Side-chain requirements for a minibinder against a Burkholderiales M48 peptidase domain

The surface covered by the binder consists of one face of a helix and the loops around it, on a peptidase M48 domain-containing protein from Burkholderiales. The helix presents valine, tryptophan and methionine beside an arginine, while the loops are rich in proline and acidic residues. All structures and binding outcomes described here are inferred by computation, not measured.

Target sequence: MLALVVSGVTGAANADSRFSEREMRWIGAASPVIAYAQQQGLPLDVVVQPQPAPGLAPVAMAHVDGRCQLVFSMRGNPLADETEQNIPPSLFVPIVEAVAAHEMAHCWRKVQGAWSAMPPGIPDDTNDDIPDPAVRARWQAMREIRREEGFADLVGLAWALNRHPAQYAQVHAWFTHERSDPPMEGSHHDTRAWIRLAEPGAFAPGDTPFEQVLPMWVAGLAGGR

Starting sequence of the 63-residue minibinder: MSLYEFLKWVSENFDVLSIEIEEFDNLVAVVKIKGAKDPSKKYELRLDLRSSSPDALKIKEID

A model of the two together, with the target as the first chain:
């Protein structure tokens, strides 16, 4: 039984020539986000790194020549192994969707021309008492990145709430853990100011997750250095 | 120690030669300074931004 089909089903071409099993699972889980980004007219391309440099983020957004690249860096990447091991198998789909939506948010901010822009009324002249101007510029650049990471984490959570409401509490707990084990206070992954605001009823109404998160993102901007 | 507190301390106490944020593997702030007692000596301070431990800061002399 199946001898002719089995030779075609061995998947040798599938496994060896295009994508690894992990890449197929991650891209497959991210596909609703990719489709949504395309439906919204975001200039998003999917890129798979066949030989990623060690330590690259498993999923990242690059912005090149007015286009966004959602980059999957899985093969031979210890950080990809560690990241997947930290995801409970029952939450793989909603968490990968939230991670992809986080990266989609970076694309959206870039395309809107809003990257590093603060809403009116948020002080941009905080007293950064760092005498050396080059050191002060590095602190300010890190703060800008942290604020953008806060927006993106909120978009990921809003996406998870909209798509997987029964699993939202578990997804939120996973983000809480990932952001509180502990990045150094003030580094770009320190988005705790936003994640602790992200109760299900606290998201604003909106047609898009980008709109739903904006008031909460603004609230978190007021609470941190 | 927060990142702000580290950068302020370095800026107040040393002549900073360079500062970089390494975003691979360990997420590390790397600051090169002149020695405070002997300005002909140079040091590299490495701060692990994924750690809250007192051991997060490493110092070594460099060329």
């Amino acid at each position: 039984m199946l001898a002719l089909v089995v030779s075609g089903v061995t998947g040798a071409a599938n496994a060896d020539s295009r994508f690894s099993e992990r890449e197929m699972r991650w891209i497959g889980a991210a596909s609703p986000v990719i489709a949504y980004a395309q439906q919204q007219g975001l200039p998003l391309d999917v890129v798979v790194q066949p030989q990623p440099a060690p330590g690259l983020a498993p999923v990242a957004m690059a912005h090149v020549d007015g286009r966004c690249q959602l980059v999957f860096s899985m093969r031979g990447n210890p950080l990809a192994d560690e990241t997947e091991q930290n995801i409970p198998p029952s939450l793989f789909v909603p968490i990968v969707e939230a991670v992809a939506a986080h990266e989609m948010a970076h694309c959206w901010r870039k395309v809107q021309g809003a990257w590093s822009a603060m809403p009116p009324g948020i002080p941009d002249d905080t007293n950064d008492d760092i005498p050396d101007p080059a050191v002060r510029a590095r602190w300010q650049a890190m703060r800008e990145i942290r604020r953008e990471e806060g927006f993106a984490d909120l978009v990921g959570l809003a996406w998870a709430l909209n798509r997987h409401p029964a699993q939202y509490a578990q997804v939120h707990a996973w983000f809480t853990h990932e952001r509180s084990d502990p990045p150094m206070e003030g580094s770009h992954h320190d988005t705790r100011a936003w994640i602790r605001l992200a109760e299900p009823g606290a998201f604003a109404p909106g047609d898009t997750p980008f709109e739903q998160v904006l008031p909460m993102w603004v609230a978190g901007l007021a609470g941190g250095r | 120690m927060s990142l702000y507190e580290f950068l302020k301390w370095v800026s107040e106490n040393f002549d900073v030669l360079s500062i970089e944020i390494e975003e691979f593997d360990n997420l590390v702030a790397v600051v090169k300074i002149k020695g405070a007692k002997d300005p002909s000596k140079k040091y590299e301070l490495r701060l692990d931004l994924r750690s809250s431990s007192p051991d997060a800061l490493k110092i070594k002399e460099i060329d």

Initially, the binder's first helix lays L3, Y4 and L7 against target W139 and its neighbors. Its first strand runs past target V135, R138 and M142, and a loop bearing L49 meets target M184. Below, residues numbered up to 63 are the binder's unless marked otherwise, and higher numbers are the target's. Each round mutates the working design, meaning the best design so far.

1. The mutations are K to F at position 8 and D to A at position 25. In silico, affinity declines sharply relative to the starting design. K8 forms a salt bridge and a hydrogen bond with target D129, whereas F8 only rests against D129, I130 and P131. Losing a polar partner for this acidic loop is the likely cost, since position 25 merely grazes target G55 either way.

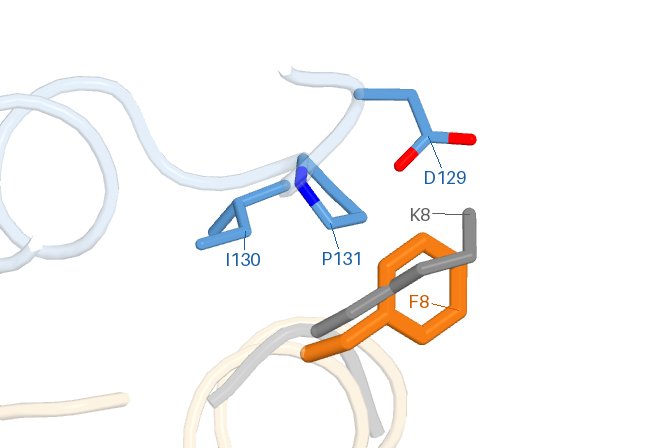
K to F at position 8, with the old side chain gray, the new one orange, and target D129, I130 and P131 blue. Each close-up shows one of several predicted models, with close polar atoms joined by dashes; only those that persist from model to model count as bonds in the text.

2. This round combines V to H at position 16, I to Q at 19, D to H at 25 and S to L at 52. The prediction is much weaker binding. V16 and I19 normally cover target V135, so polar replacements may spoil a hydrophobic patch. The variant cannot be placed reliably, leaving its contacts unknown.

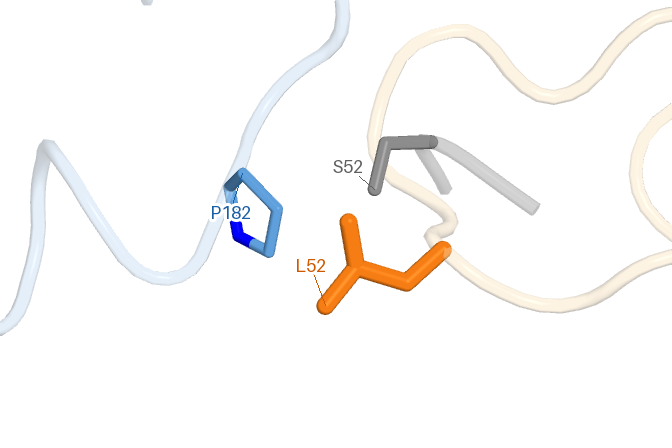
S to L at position 52 near target P182, overlaid on the earlier design's pose.

3. Changing Y to H at position 4 and E to D at position 12 seems to hurt predicted binding. H4 still hydrogen-bonds to target D129 and touches I130 and W139, but loses tyrosine's contact with R225. The shorter D12 scarcely reaches P131. Reduced packing may outweigh a new salt bridge between binder E20 and target R138.

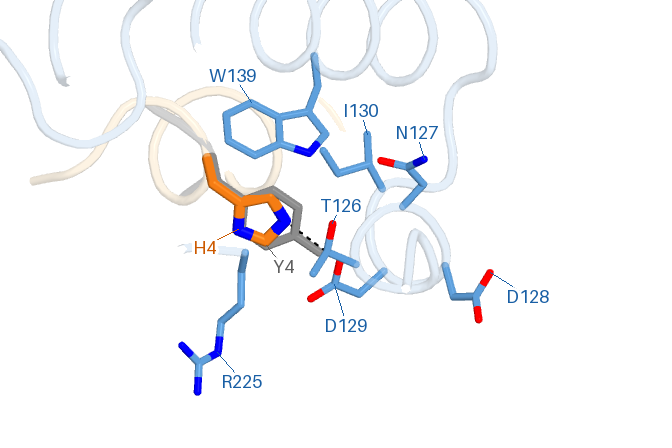
Y to H at position 4, with target D129, I130, W139 and R225.

4. The variant carries M to V at position 1, S to R at 11, E to K at 12 and R to T at 50. Its computed affinity falls far below the working design's, and no dependable complex emerges. Although positive charge might seem suited to an acidic loop, S11 lies against target V135 and hydrogen-bonds to the D132 backbone, where arginine may be too large.

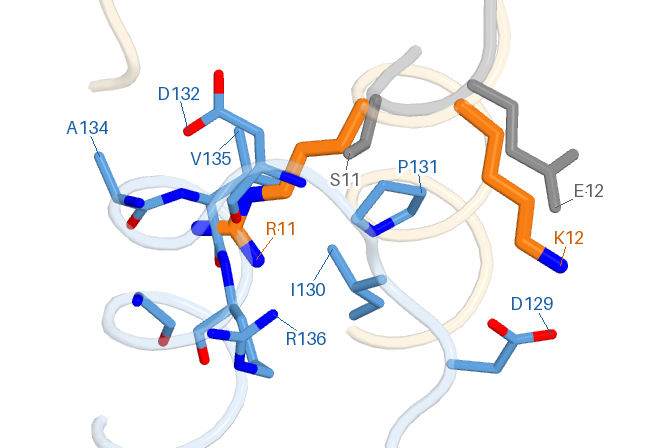
S to R at position 11 and E to K at position 12, overlaid on the earlier pose near target P131, D132 and V135.

5. Here L changes to S at position 3, Y to S at 4, I to Q at 19 and S to I at 51. Binding is predicted to be greatly reduced, with the binder's placement uncertain. L3 and Y4 together cover target I130, W139 and M142, and two small, polar serines would probably leave that surface exposed.

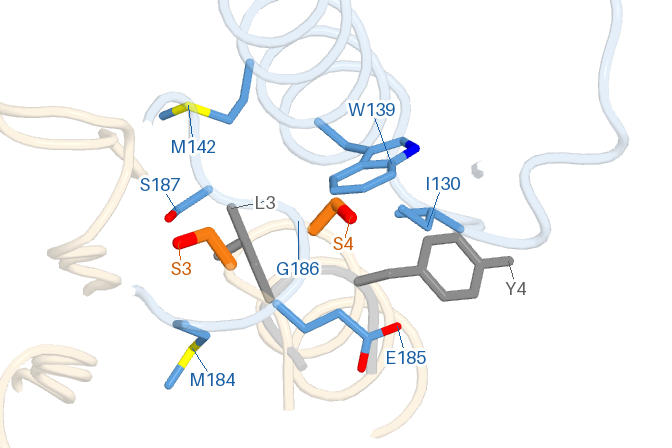
L to S at position 3 and Y to S at position 4, overlaid on the earlier pose near target I130, W139 and M142.

6. Together, E to K at position 5, F to D at 24, G to N at 35 and S to D at 40 appear to damage modelled binding severely. Of the original residues, F24 only brushes target L56, and the others have no steady contact. The variant has no reliable bound arrangement, and the contacts do not explain the loss.

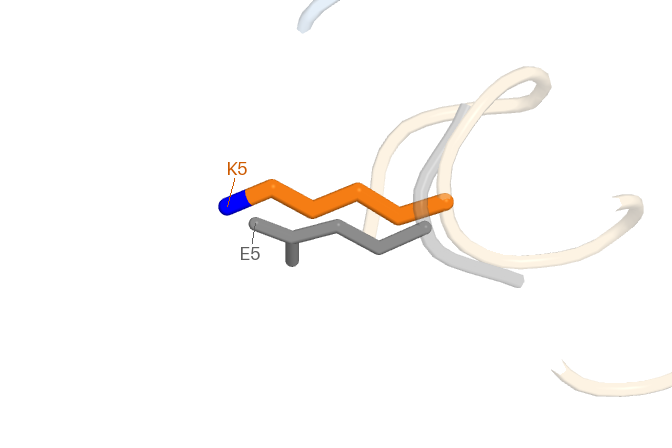
E to K at position 5, overlaid on the earlier pose, with no target residue close enough to draw.

7. The mutation Y to H at position 4 returns, now with K to E at position 8. In silico, affinity drops steeply, and the binding geometry is unresolved. Glutamate puts a negative charge where lysine pairs with target D129, so repulsion plausibly compounds any cost of replacing the tyrosine.

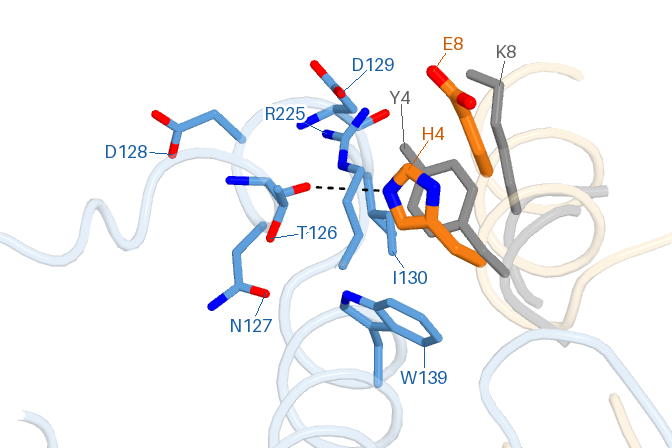
Y to H at position 4 and K to E at position 8, with target D129, I130 and W139.

8. This round introduces M to G at position 1, L to Q at 3, L to K at 7 and L to I at 49. The predicted effect is a large loss of binding, without a trustworthy pose. L3 and L7 both lie against target W139, which probably accommodates polar or charged partners poorly. Branching near the main chain at position 49 could also disturb its backbone hydrogen bond with M184.

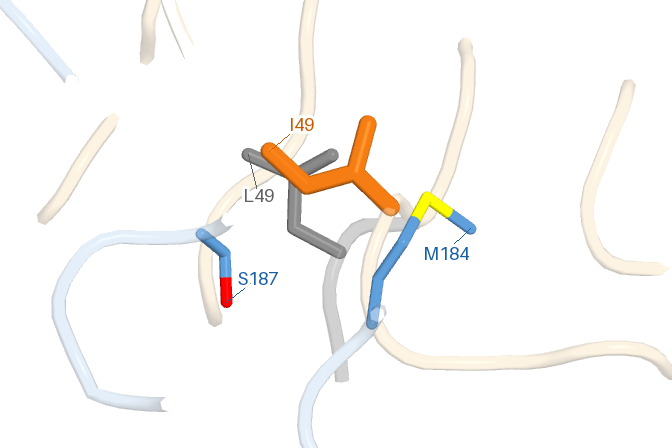
L to I at position 49, overlaid on the earlier pose near target M184 and S187.

9. Changing F to Y at position 24 and E to Q at position 44 seems to help predicted binding. Where F24 only skims target L56, Y24 rests on target G55 and forms a backbone hydrogen bond with H188. Binder D25 also gains a hydrogen bond to H189, while L3 reaches S187 and L49 reaches H188. Closer seating on this loop is a plausible cause, although position 44, with no steady contact, may contribute indirectly by shedding a negative charge. Both mutations enter the working design, unchanged until now.

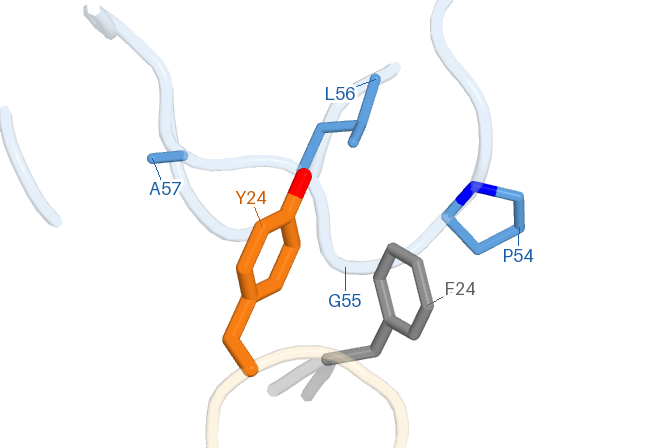
F to Y at position 24, with target P54, G55, L56 and A57.

10. The mutations are S to D at position 11 and a reversal, Y to F at position 24. Computed affinity declines relative to the new working design. D11 keeps the hydrogen bond to the backbone of target D132 but brings a like charge close to that aspartate. F24 touches target P54 and G55 without the bond to H188. Either change could be responsible.

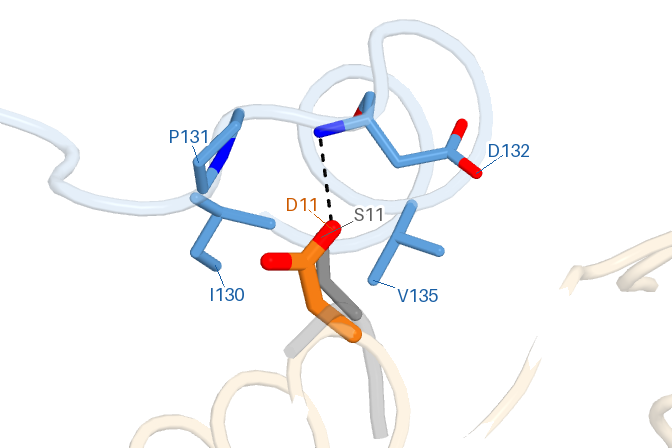
S to D at position 11, with target I130, P131, D132 and V135.

11. This round pairs S to Q at position 2 with S to A at position 51. The prediction is weaker binding. Q2 adds a hydrogen bond to target E185, while A51 gives up faint contacts with P182 through M184. Backbone hydrogen bonds from binder L49 to M184 and from S52 to P182 disappear, as does the bond from K8 to the D129 backbone, and these losses may outweigh the gain.

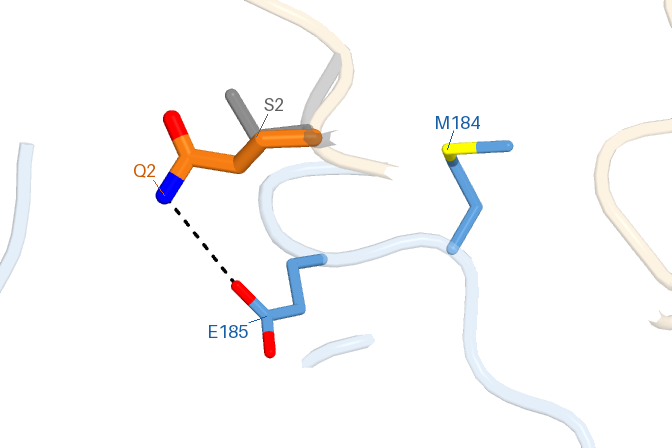
S to Q at position 2, with target M184 and E185.

12. Substituting Y to W at position 4 and Y to M at position 24 appears to hurt modelled binding. W4 covers target I130 and W139 just as tyrosine does, gaining no partner for its extra bulk. M24 retains the backbone bond with H188 but leaves target G55. Packing on P131, S187 and H188 is lost elsewhere, suggesting a looser fit.

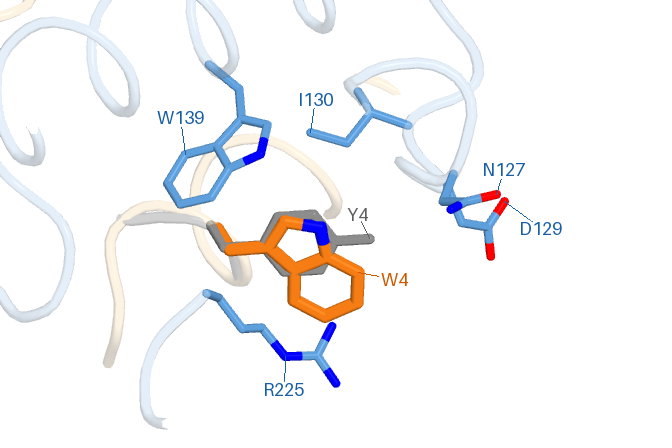
Y to W at position 4, with target D129, I130, W139 and R225.

13. The variant carries I to P at position 21, L to M at 49, R to M at 50 and S to T at 51. In silico, affinity improves over the working design. M49 preserves the backbone bond with target M184 and trades packing on H188 for M142 and M184. M50 settles against P182 and P183, whereas arginine lies on H189. P21 keeps R138 but releases M142, and T51 remains peripheral. Flexible, nonpolar methionines may fit this surface well, though no mutation is tested alone. All four are carried forward.

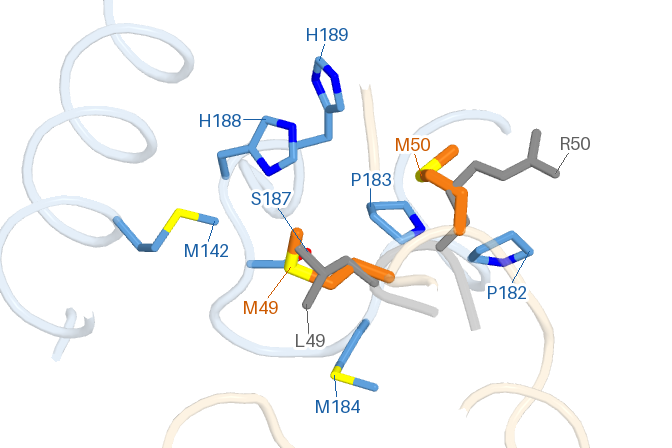
L to M at position 49 and R to M at position 50, with target M142, P182, P183 and M184.

14. Here Y changes to M at position 4 and L to V at position 7. Binding is predicted to weaken. M4 touches target N127, I130 and W139 but lacks tyrosine's hydrogen bond to the D129 backbone and its contact with R225. V7 retains V135 and W139 and adds I130, making position 4 the likelier source of the loss.

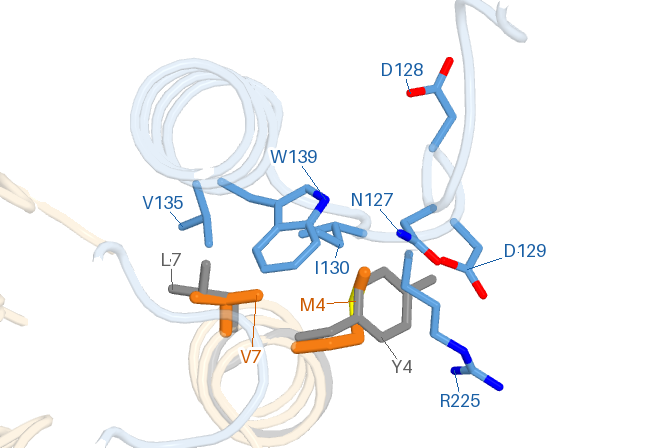
Y to M at position 4 and L to V at position 7, with target D129, I130, V135 and W139.

15. Changing L to R at position 3 and L to A at position 47 seems to harm predicted binding greatly, leaving no credible placement. L3 sits among target W139, M142, G186 and S187, where arginine would probably bury a charge. Alanine at 47 may also be too short to replace leucine against M184.

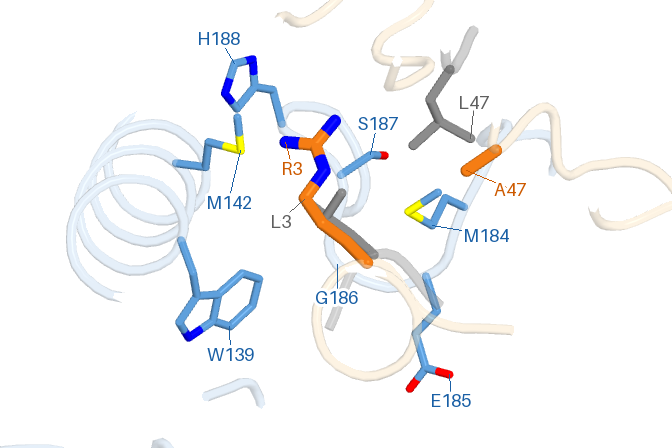
L to R at position 3 and L to A at position 47, with target W139, M142 and M184.

16. The mutations are Y to D at position 24, A to T at 29, V to I at 30 and M to E at 50. Computed affinity is on par with the working design, which is retained. D24 keeps the backbone bond with target H188 but loses tyrosine's current contacts with target A57 and H189. E50 leaves P182, stays on P183 and hydrogen-bonds to H189, perhaps compensating. Positions 29 and 30 make no steady contact.

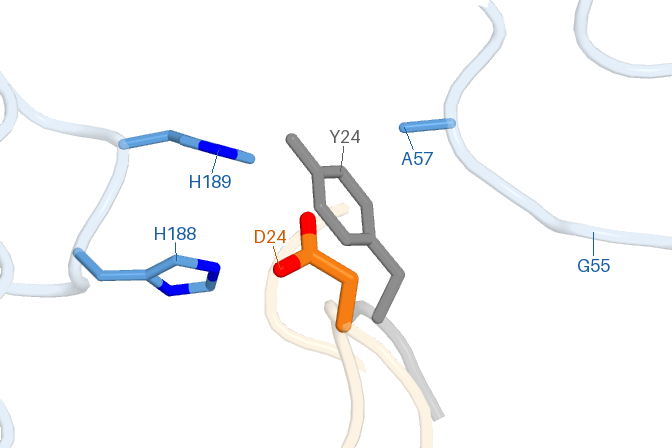
Y to D at position 24, with target G55, A57, H188 and H189.

17. This round tests K to Q at position 8 and D to E at position 25. The prediction is essentially unchanged binding, and neither is adopted. Q8 replaces the salt bridge to target D129 with a hydrogen bond to its backbone, suggesting that a neutral donor can suffice. Either acid at position 25 only grazes H188 and H189.

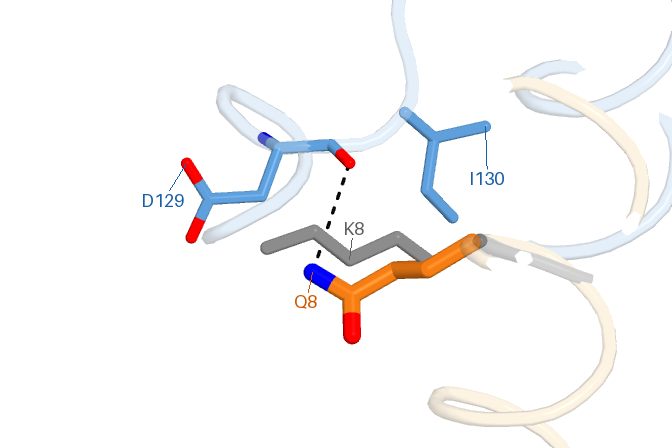
K to Q at position 8, with target D129 and I130.

18. Together, L to N at position 7 and E to Q at position 20 appear to hurt modelled binding severely. N7 still touches target V135 and W139, but an amide is probably a poor match for them. Q20 forfeits a salt bridge with R138, which also loses its hydrogen bond with binder I19 and its contact with P21. The backbone bond between M49 and target M184 disappears too.

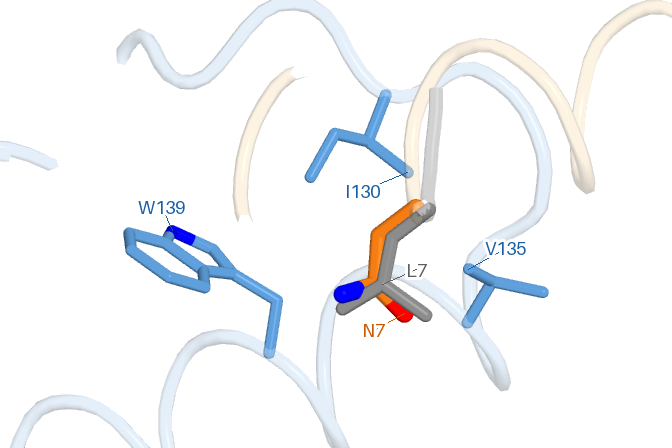
L to N at position 7, with target I130, V135 and W139.

The best design overall is that of round 13, which is predicted to bind far better than the start. It carries Y24 and Q44 from round 9, together with P21, M49, M50 and T51.

Final sequence: MSLYEFLKWVSENFDVLSIEPEEYDNLVAVVKIKGAKDPSKKYQLRLDMMTSSPDALKIKEID

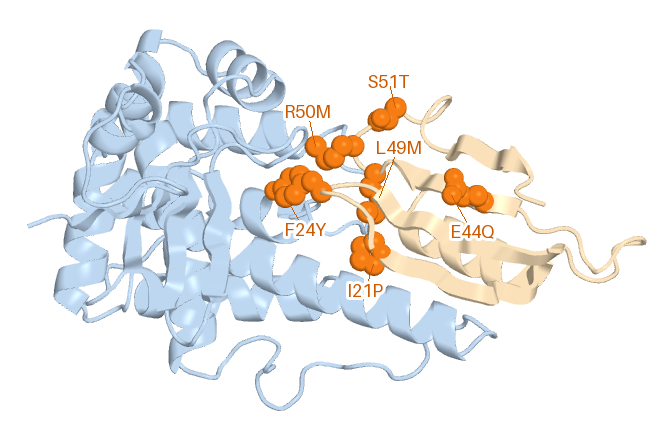
The final complex, with the target pale blue, the binder pale orange and side chains that differ from the start as orange spheres.

The predictions favor a binder that covers the target's hydrophobic helix face while engaging the loops on both sides, although every round combines mutations and individual preferences remain inferences. Leucines at binder positions 3 and 7 and tyrosine at 4 suit the patch around target W139, supported by nonpolar residues at 16 and 19. Along the acidic loop, the models prefer a hydrogen-bond donor, lysine or glutamine, at position 8 and a small, neutral serine at 11. Glutamate at 20 complements target R138.

On the other side, the favored combination places tyrosine at 24 beside target H188 and H189, leucine at 47 against M184, and methionines at 49 and 50 over M142 and P182 through M184. Acidic residues at 24 and 50 are tolerated together in one variant. The predictions argue against polar or charged residues at positions 3 and 7, acids at 8 or 11, phenylalanine at 8, arginine at 11, and changes that break the backbone pairing between binder position 49 and target M184.